# Mutating a minibinder against a Deinococcus S24 family peptidase

A site made mostly of β-strands poses a double chemical problem. Any exposed backbone needs hydrogen-bond partners in register, while the mix of greasy, aromatic and polar side chains around it needs a complementary surface. Here that site belongs to an S24 family peptidase from Deinococcus, possibly just one domain of it, and the binder has 64 residues.

Target: MPIPLGFRRHGMFVVQADGDSMTLPDGSGITHGSLVLVHGRDVLTERGHCYAFRLDDGTLVLKRLNLYQGRPALHSDNPAYGPLLLDAGIRNLGRVYAYNVAGRGWVSSGYRGL

Starting binder: GIFLEIDDEGQIVGLNVSSDEAFRRLIRGLRKLADFFRREGDYEISRILRRAADNVEAEFRRRQ

Here is the predicted structure of the unmutated complex.
Amino acid sequence: MPIPLGFRRHGMFVVQADGDSMTLPDGSGITHGSLVLVHGRDVLTERGHCYAFRLDDGTLVLKRLNLYQGRPALHSDNPAYGPLLLDAGIRNLGRVYAYNVAGRGWVSSGYRGL
Amino acid sequence: GIFLEIDDEGQIVGLNVSSDEAFRRLIRGLRKLADFFRREGDYEISRILRRAADNVEAEFRRRQ
Repeated sequence: MPIPLGFRRHGMFVVQADGDSMTLPDGSGITHGSLVLVHGRDVLTERGHCYAFRLDDGTLVLKRLNLYQGRPALHSDNPAYGPLLLDAGIRNLGRVYAYNVAGRGWVSSGYRGL
Repeated sequence: GIFLEIDDEGQIVGLNVSSDEAFRRLIRGLRKLADFFRREGDYEISRILRRAADNVEAEFRRRQ
């Protein structure tokens, strides 16, 4: 089984969002079914920005990097979801640059504080 | 669903698209995204995405 595929730095990805963890309470943000552009070479971890991460179980999630009780954590824009502490098994796959909600066009993904 | 991976030249590295409707949404989405980045002044990303859209469209037609 080729190991290099798991460590290859990719260009860009487009994925379809599954679920509402990055949906704001007013229904804005990355909603279920949105197209999401991820730049796989932009993995510089900056607080307040959204990234695609691969969890220990292989699941791909979209989360916003910030601190939780002084430690790096993966936050959801939807407040119904709690933060997940960033650990060595979680891999940053790249920064979300833009997303497209059906009927509303593309929107830049930018900084968002806690 | 939709998954597309492209290289720095817009060539398809991976593609998983669940239906013809999803193909059409992806192709249109990529072209609009290229326009979005062109308006933002990100000409290199715009060009890569436009080439990606053309490559995905060619693949879609090949599967017909």

All structures and outcomes here are computed predictions, with no experimental confirmation.

In the starting model, the binder's first strand pairs with target M12, V14 and Q16. Its first helix lies across target L35, L37 and W106, and its second helix covers target M12. Each step is compared with the parent, meaning the best design so far. Residues belong to the binder unless labelled as the target's.

## Step 1: E5→Y and I45→A

E5, in the first strand, rests against target H10 and F13, while I45, in the second helix, contacts target M12 and Y97. The double mutant likely binds far more loosely than the parent, which stays.

Y5 spreads over target F7, G11, M12 and F13, but A45 has no lasting contact. Lost hydrophobic cover at position 45 is a plausible cost, though the tyrosine could also be responsible.

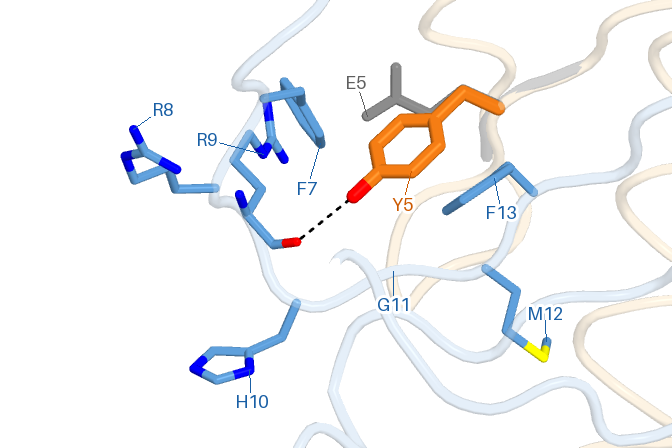
E5→Y near target F7, H10 and F13, with the old side chain gray, the new one orange and target residues blue. The close-ups each come from a single predicted structure, whose polar contacts are dashed; the text counts only contacts that most of the models share.

## Step 2: L4→E and I6→T

These first-strand residues form backbone hydrogen bonds, L4 with target V14 and I6 with target M12, against which I6 also nestles. The variant loses heavily to the parent on predicted affinity and is dropped.

The binder can no longer be placed reliably. Both new residues retain the backbone groups needed for pairing, so the strand probably depends on nonpolar side chains to stay seated.

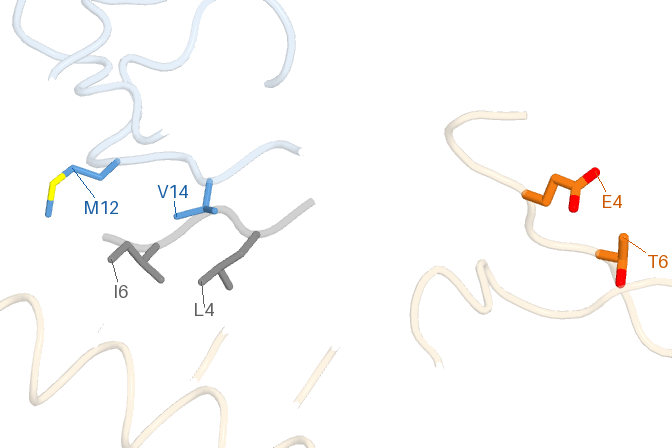
L4→E and I6→T, overlaid on the parent's pose beside target M12 and V14.

## Step 3: E40→K

E40, in the first helix, has no persistent contact with the target. Carrying E40→K, the binder is predicted to bind better, and it becomes the parent.

K40 only grazes target S108, too little to explain the gain.

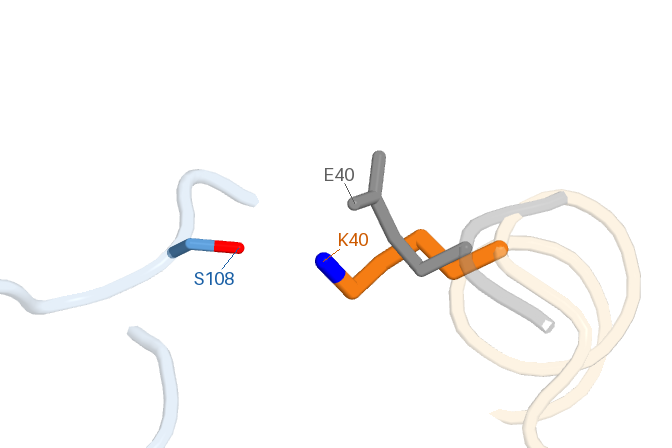
E40→K beside target S108.

## Step 4: F3→Y

F3, in the first strand, sits against a hydrophobic patch of target I3, F7, F13 and V15. The tyrosine variant is likely on par with the parent, so F3 stays.

Y3 keeps target F13 and V15 but loses the rest, suggesting that those other contacts are dispensable.

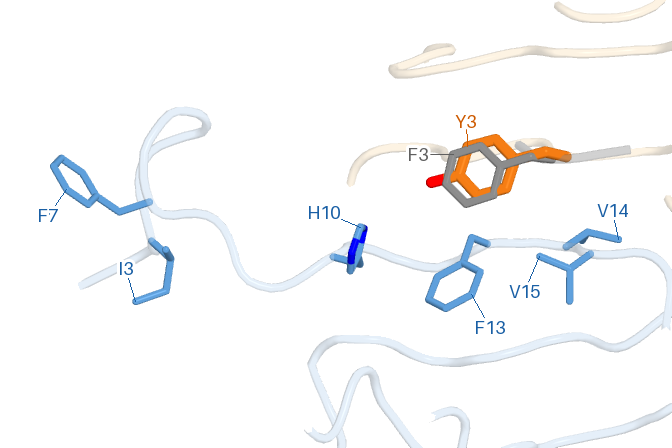
F3→Y among target I3, F7, F13 and V15.

## Step 5: G1→T

The N-terminal G1 brushes target Q16. Against the parent, G1→T ties on predicted affinity and is not kept.

Threonine makes the same marginal contact, so its side chain seems to add little at this edge.

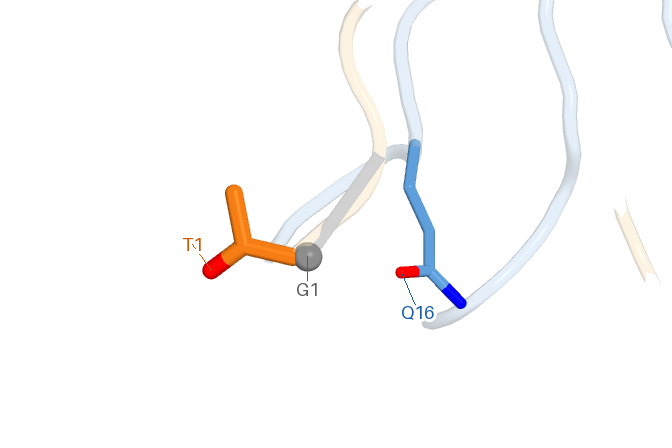
G1→T next to target Q16.

## Step 6: D8→F and R25→S

Loop residue D8 forms a salt bridge with target R41. R25, in the first helix, hydrogen-bonds to the backbone of target G33 and leans on target L35. With both mutations, the binder is predicted to bind far worse, and the parent stands.

F8 contacts target H10, G11, M12, H39 and R41, while S25 hardly reaches target L35. I2 and L4 also gain packing against target Q16 and V14, respectively. The added contact apparently cannot repay the lost salt bridge, the lost arginine contacts, or both.

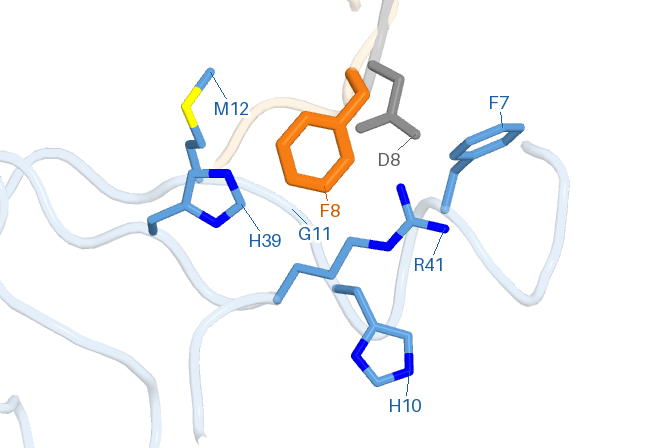
D8→F with target H10, M12, H39 and R41.

## Step 7: I2→K

I2 pairs its backbone with target Q16 and lies against target L35. The lysine variant is expected to be far looser than the parent and is discarded.

No dependable binding geometry emerges. A likely reason is that a flexible, charged side chain is a poor partner for the target's leucine and unsettles this end of the strand.

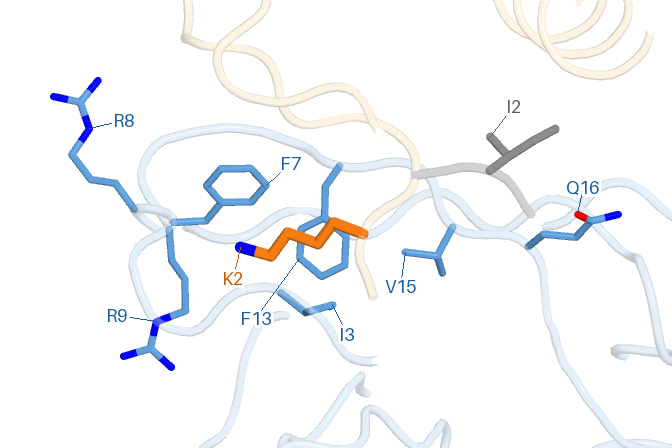
I2→K, superimposed on the parent's pose, with target F13, V15 and Q16 among the residues drawn.

## Step 8: V13→M and K32→L

V13, in the second strand, skims target R8, and K32, in the first helix, skims target W106. The pair ties with the parent on computed affinity, and neither is carried forward.

M13 makes no stable contact, and L32 stays at the fringe of target W106. Both positions seem too peripheral for these changes to matter.

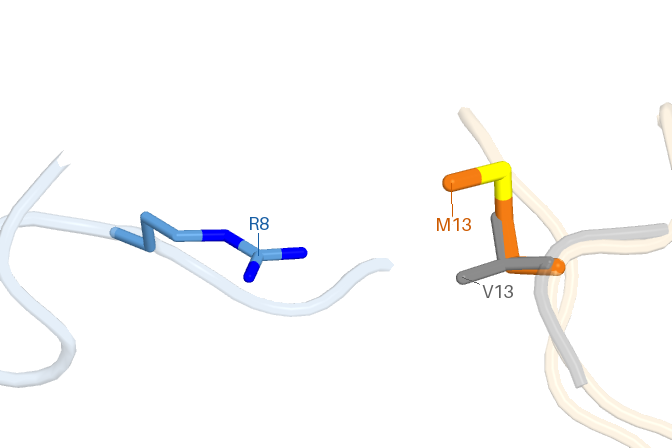
V13→M near target R8.

## Step 9: K40→R

K40 makes only glancing contact with target S108. Carrying K40→R, the binder is predicted to bind like the parent, so lysine remains.

R40 hydrogen-bonds to target S108. Such a bond may bring little net gain because it replaces bonds to water.

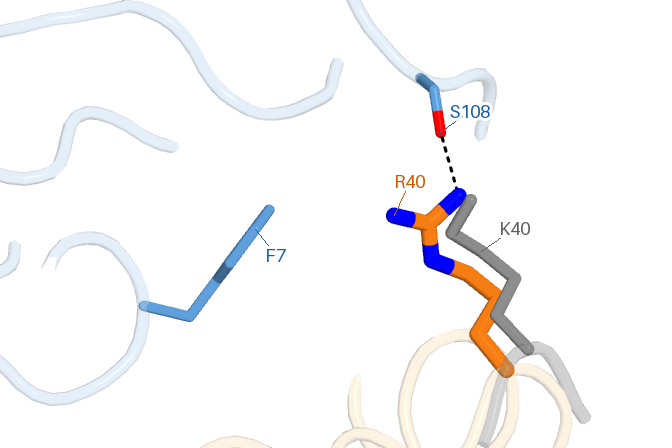
K40→R with target F7 and S108.

## Step 10: I2→L and F37→E

I2 pairs with target Q16 and touches target L35, while F37, in the first helix, presses against target L37 and Y97. This variant is likely much looser than the parent and is set aside.

L2 preserves the pairing and packs against target Q16 and L35, whereas E37 retains only a faint contact with target L37. Trading an aromatic ring for a carboxylate on a hydrophobic surface is the likelier cause, although neither mutation is tested alone.

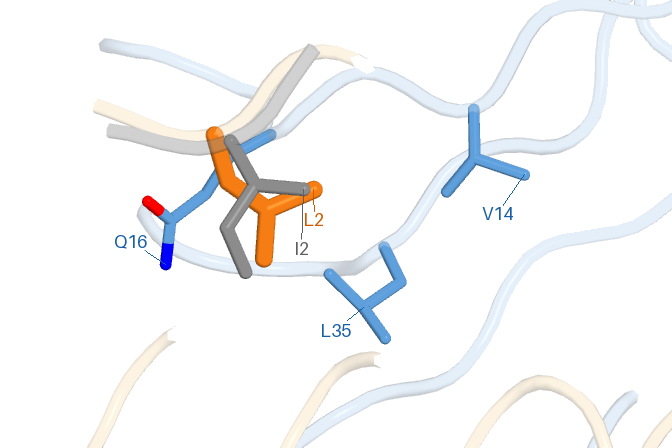
I2→L beside target V14, Q16 and L35.

## Step 11: L4→K

L4 sits midway along the paired strand, its backbone bonded to target V14. Against the parent, L4→K loses by a wide margin on predicted affinity, so leucine stays.

The modelled complex becomes uncertain. As with the glutamate in step 2, a charge here may disrupt the nonpolar packing that positions the strand.

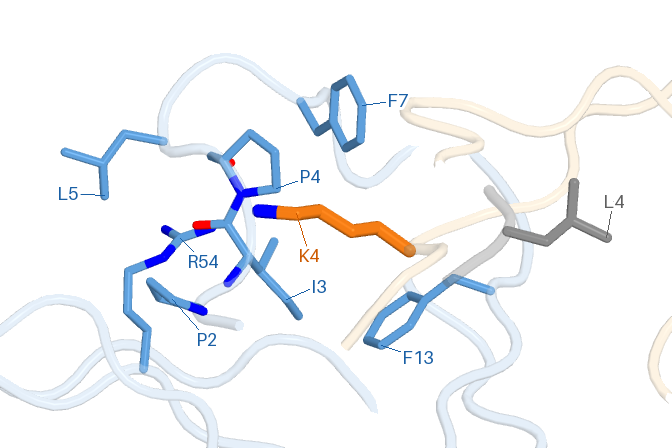
L4→K, placed on the parent's pose, with target residues including I3, L5, F7 and F13.

## Step 12: G14→K and G29→E

G14, in the second strand, has no regular target partner. G29, in the first helix, makes a backbone hydrogen bond to target W106. Carrying both mutations, the binder is predicted to bind better and becomes the new parent.

K14 still has no partner. E29 keeps the backbone bond, lies against target L35 and W106, and adds hydrogen bonds to target N100 and W106. Glutamate plausibly suits this spot because its methylenes can pack while its carboxylate accepts bonds from amide and indole NH groups. Its effect is not isolated, however, and replacing either glycine could also steady the fold.

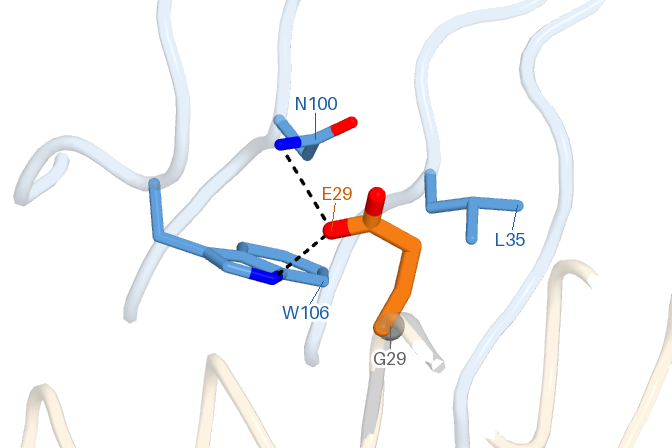
G29→E with target L35, N100 and W106.

## Step 13: L4→Y and I48→M

L4 pairs with target V14, and I48, in the second helix, rests on target M12. The variant likely binds far more loosely than the parent and is not retained.

Its placement is too uncertain to read contacts from. Tyrosine may be too bulky or polar for position 4, consistent with steps 2 and 11, but M48 could contribute.

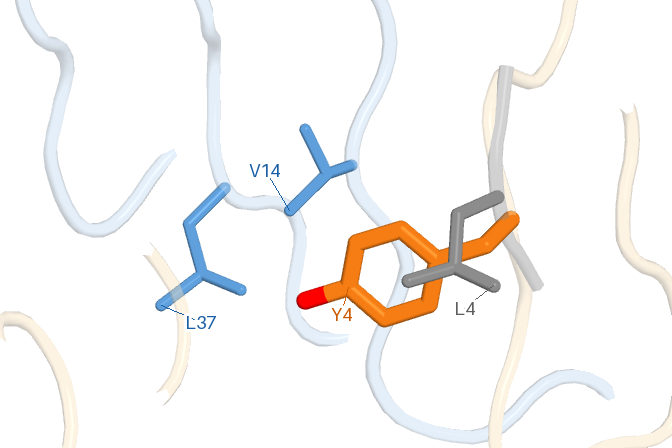
L4→Y near target V14 and L37.

## Step 14: I6→V

I6 meets target M12 through both backbone pairing and packing. I6→V ties with the parent on modelled affinity, and isoleucine stays.

V6 keeps the hydrogen bond but loses the packing. A smaller nonpolar, β-branched residue appears sufficient to support the strand.

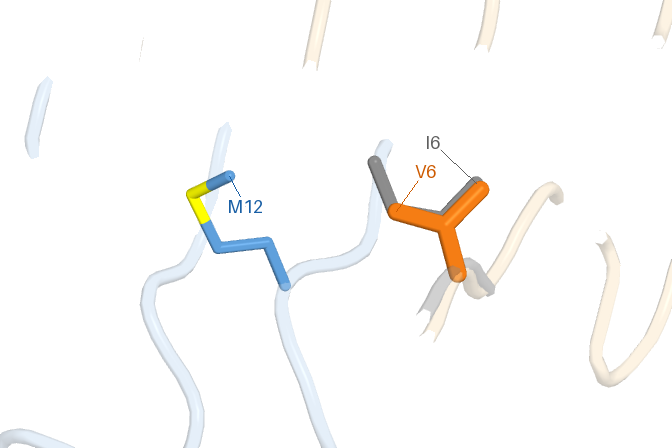
I6→V beside target M12.

## Step 15: L33→H and F36→Y

In the first helix, L33 contacts target L37 and W106, and F36 covers target W106, V107 and S108. With these mutations, the binder is expected to bind far worse than the parent, which is kept.

H33 retains leucine's neighbours, while Y36 exchanges its packing for a hydrogen bond to target S108. F37 and I45 both lose target Y97, and K40 loses the bond to target S108 that it makes in this parent. Added polarity at either position may shift the helices away from their hydrophobic contacts.

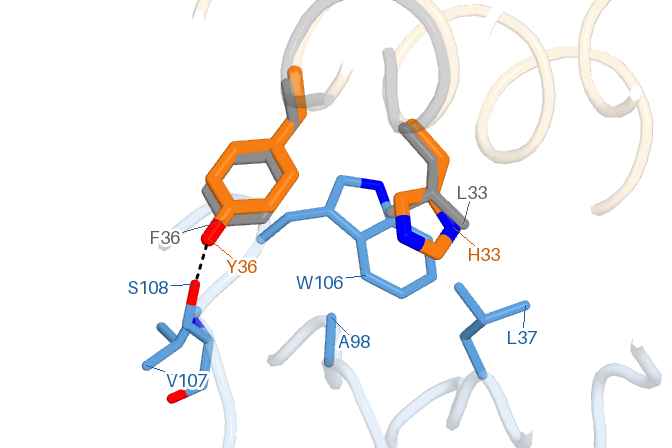
L33→H and F36→Y with target L37, W106, V107 and S108.

## Step 16: R25→M

R25 bonds to the backbone of target G33 and lies along target L35. The methionine variant is likely on par with the parent and is not adopted.

M25 keeps the contact with target L35, but the bond to target G33 goes, as does a backbone hydrogen bond from I2 to target Q16. Arginine's long nonpolar stem may therefore matter more than its charge, and the serine of step 6 offers neither.

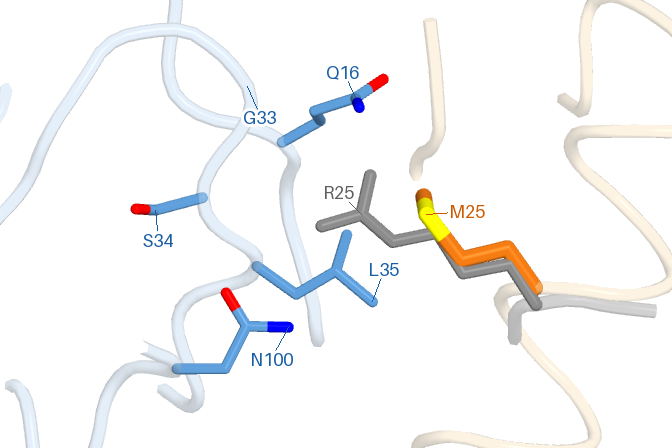
R25→M among target Q16, G33, S34 and L35.

## Step 17: K40→E

This mutation restores the starting glutamate where K40 now hydrogen-bonds to target S108. Against the parent, it ties on predicted affinity, so K40 stays.

E40 again has no lasting contact. The advantage seen in step 3 may depend on the background, fading once K14 and E29 are present, but the contacts do not show why.

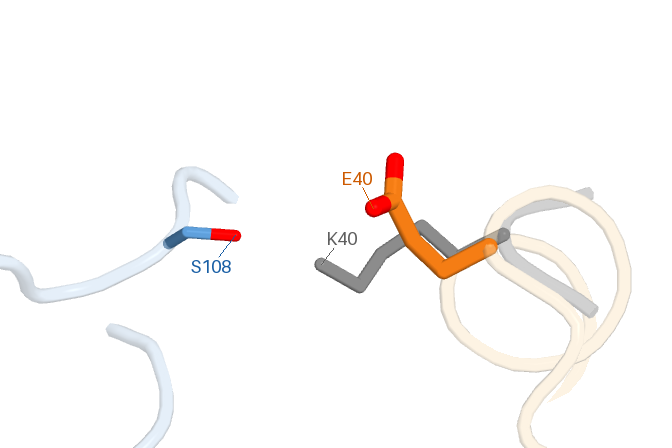
K40→E next to target S108.

## The resulting design: G14→K, G29→E and E40→K

The best design is the parent established in step 12. It is predicted to bind far better than the start, with a confidently modelled interface.

Final binder: GIFLEIDDEGQIVKLNVSSDEAFRRLIRELRKLADFFRRKGDYEISRILRRAADNVEAEFRRRQ

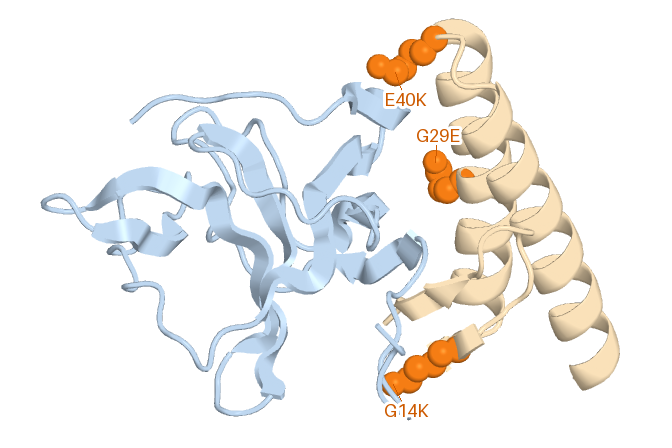
The final complex, with the target pale blue, the binder pale orange and the side chains from G14→K, G29→E and E40→K as orange spheres.

## What this target wants from a binder

The predictions favor a strand whose positions 2, 4 and 6 pair with target Q16, V14 and M12 and carry aliphatic side chains: isoleucine at 2, leucine at 4, and isoleucine or valine at 6. Position 3 accepts phenylalanine or tyrosine against target F13 and V15.

They also favor hydrophobic helix faces, with L33, F36 and F37 over the patch formed by target L37, Y97 and W106, and I45, I48 and L49 around target M12. Among polar contacts, the favored design has E29 reaching target N100 and W106, and D8 opposite target R41. Support for these choices comes from contacts and paired mutations, so individual shares are uncertain. Position 25 accepts a long side chain, either arginine or methionine, and lysine's advantage at 40 depends on context.

The clearest thing to avoid is lysine at position 2 or 4, and probably any charge there. The predictions also lean against shrinking the hydrophobic helix residues or making them polar, even when the variant gains a contact elsewhere.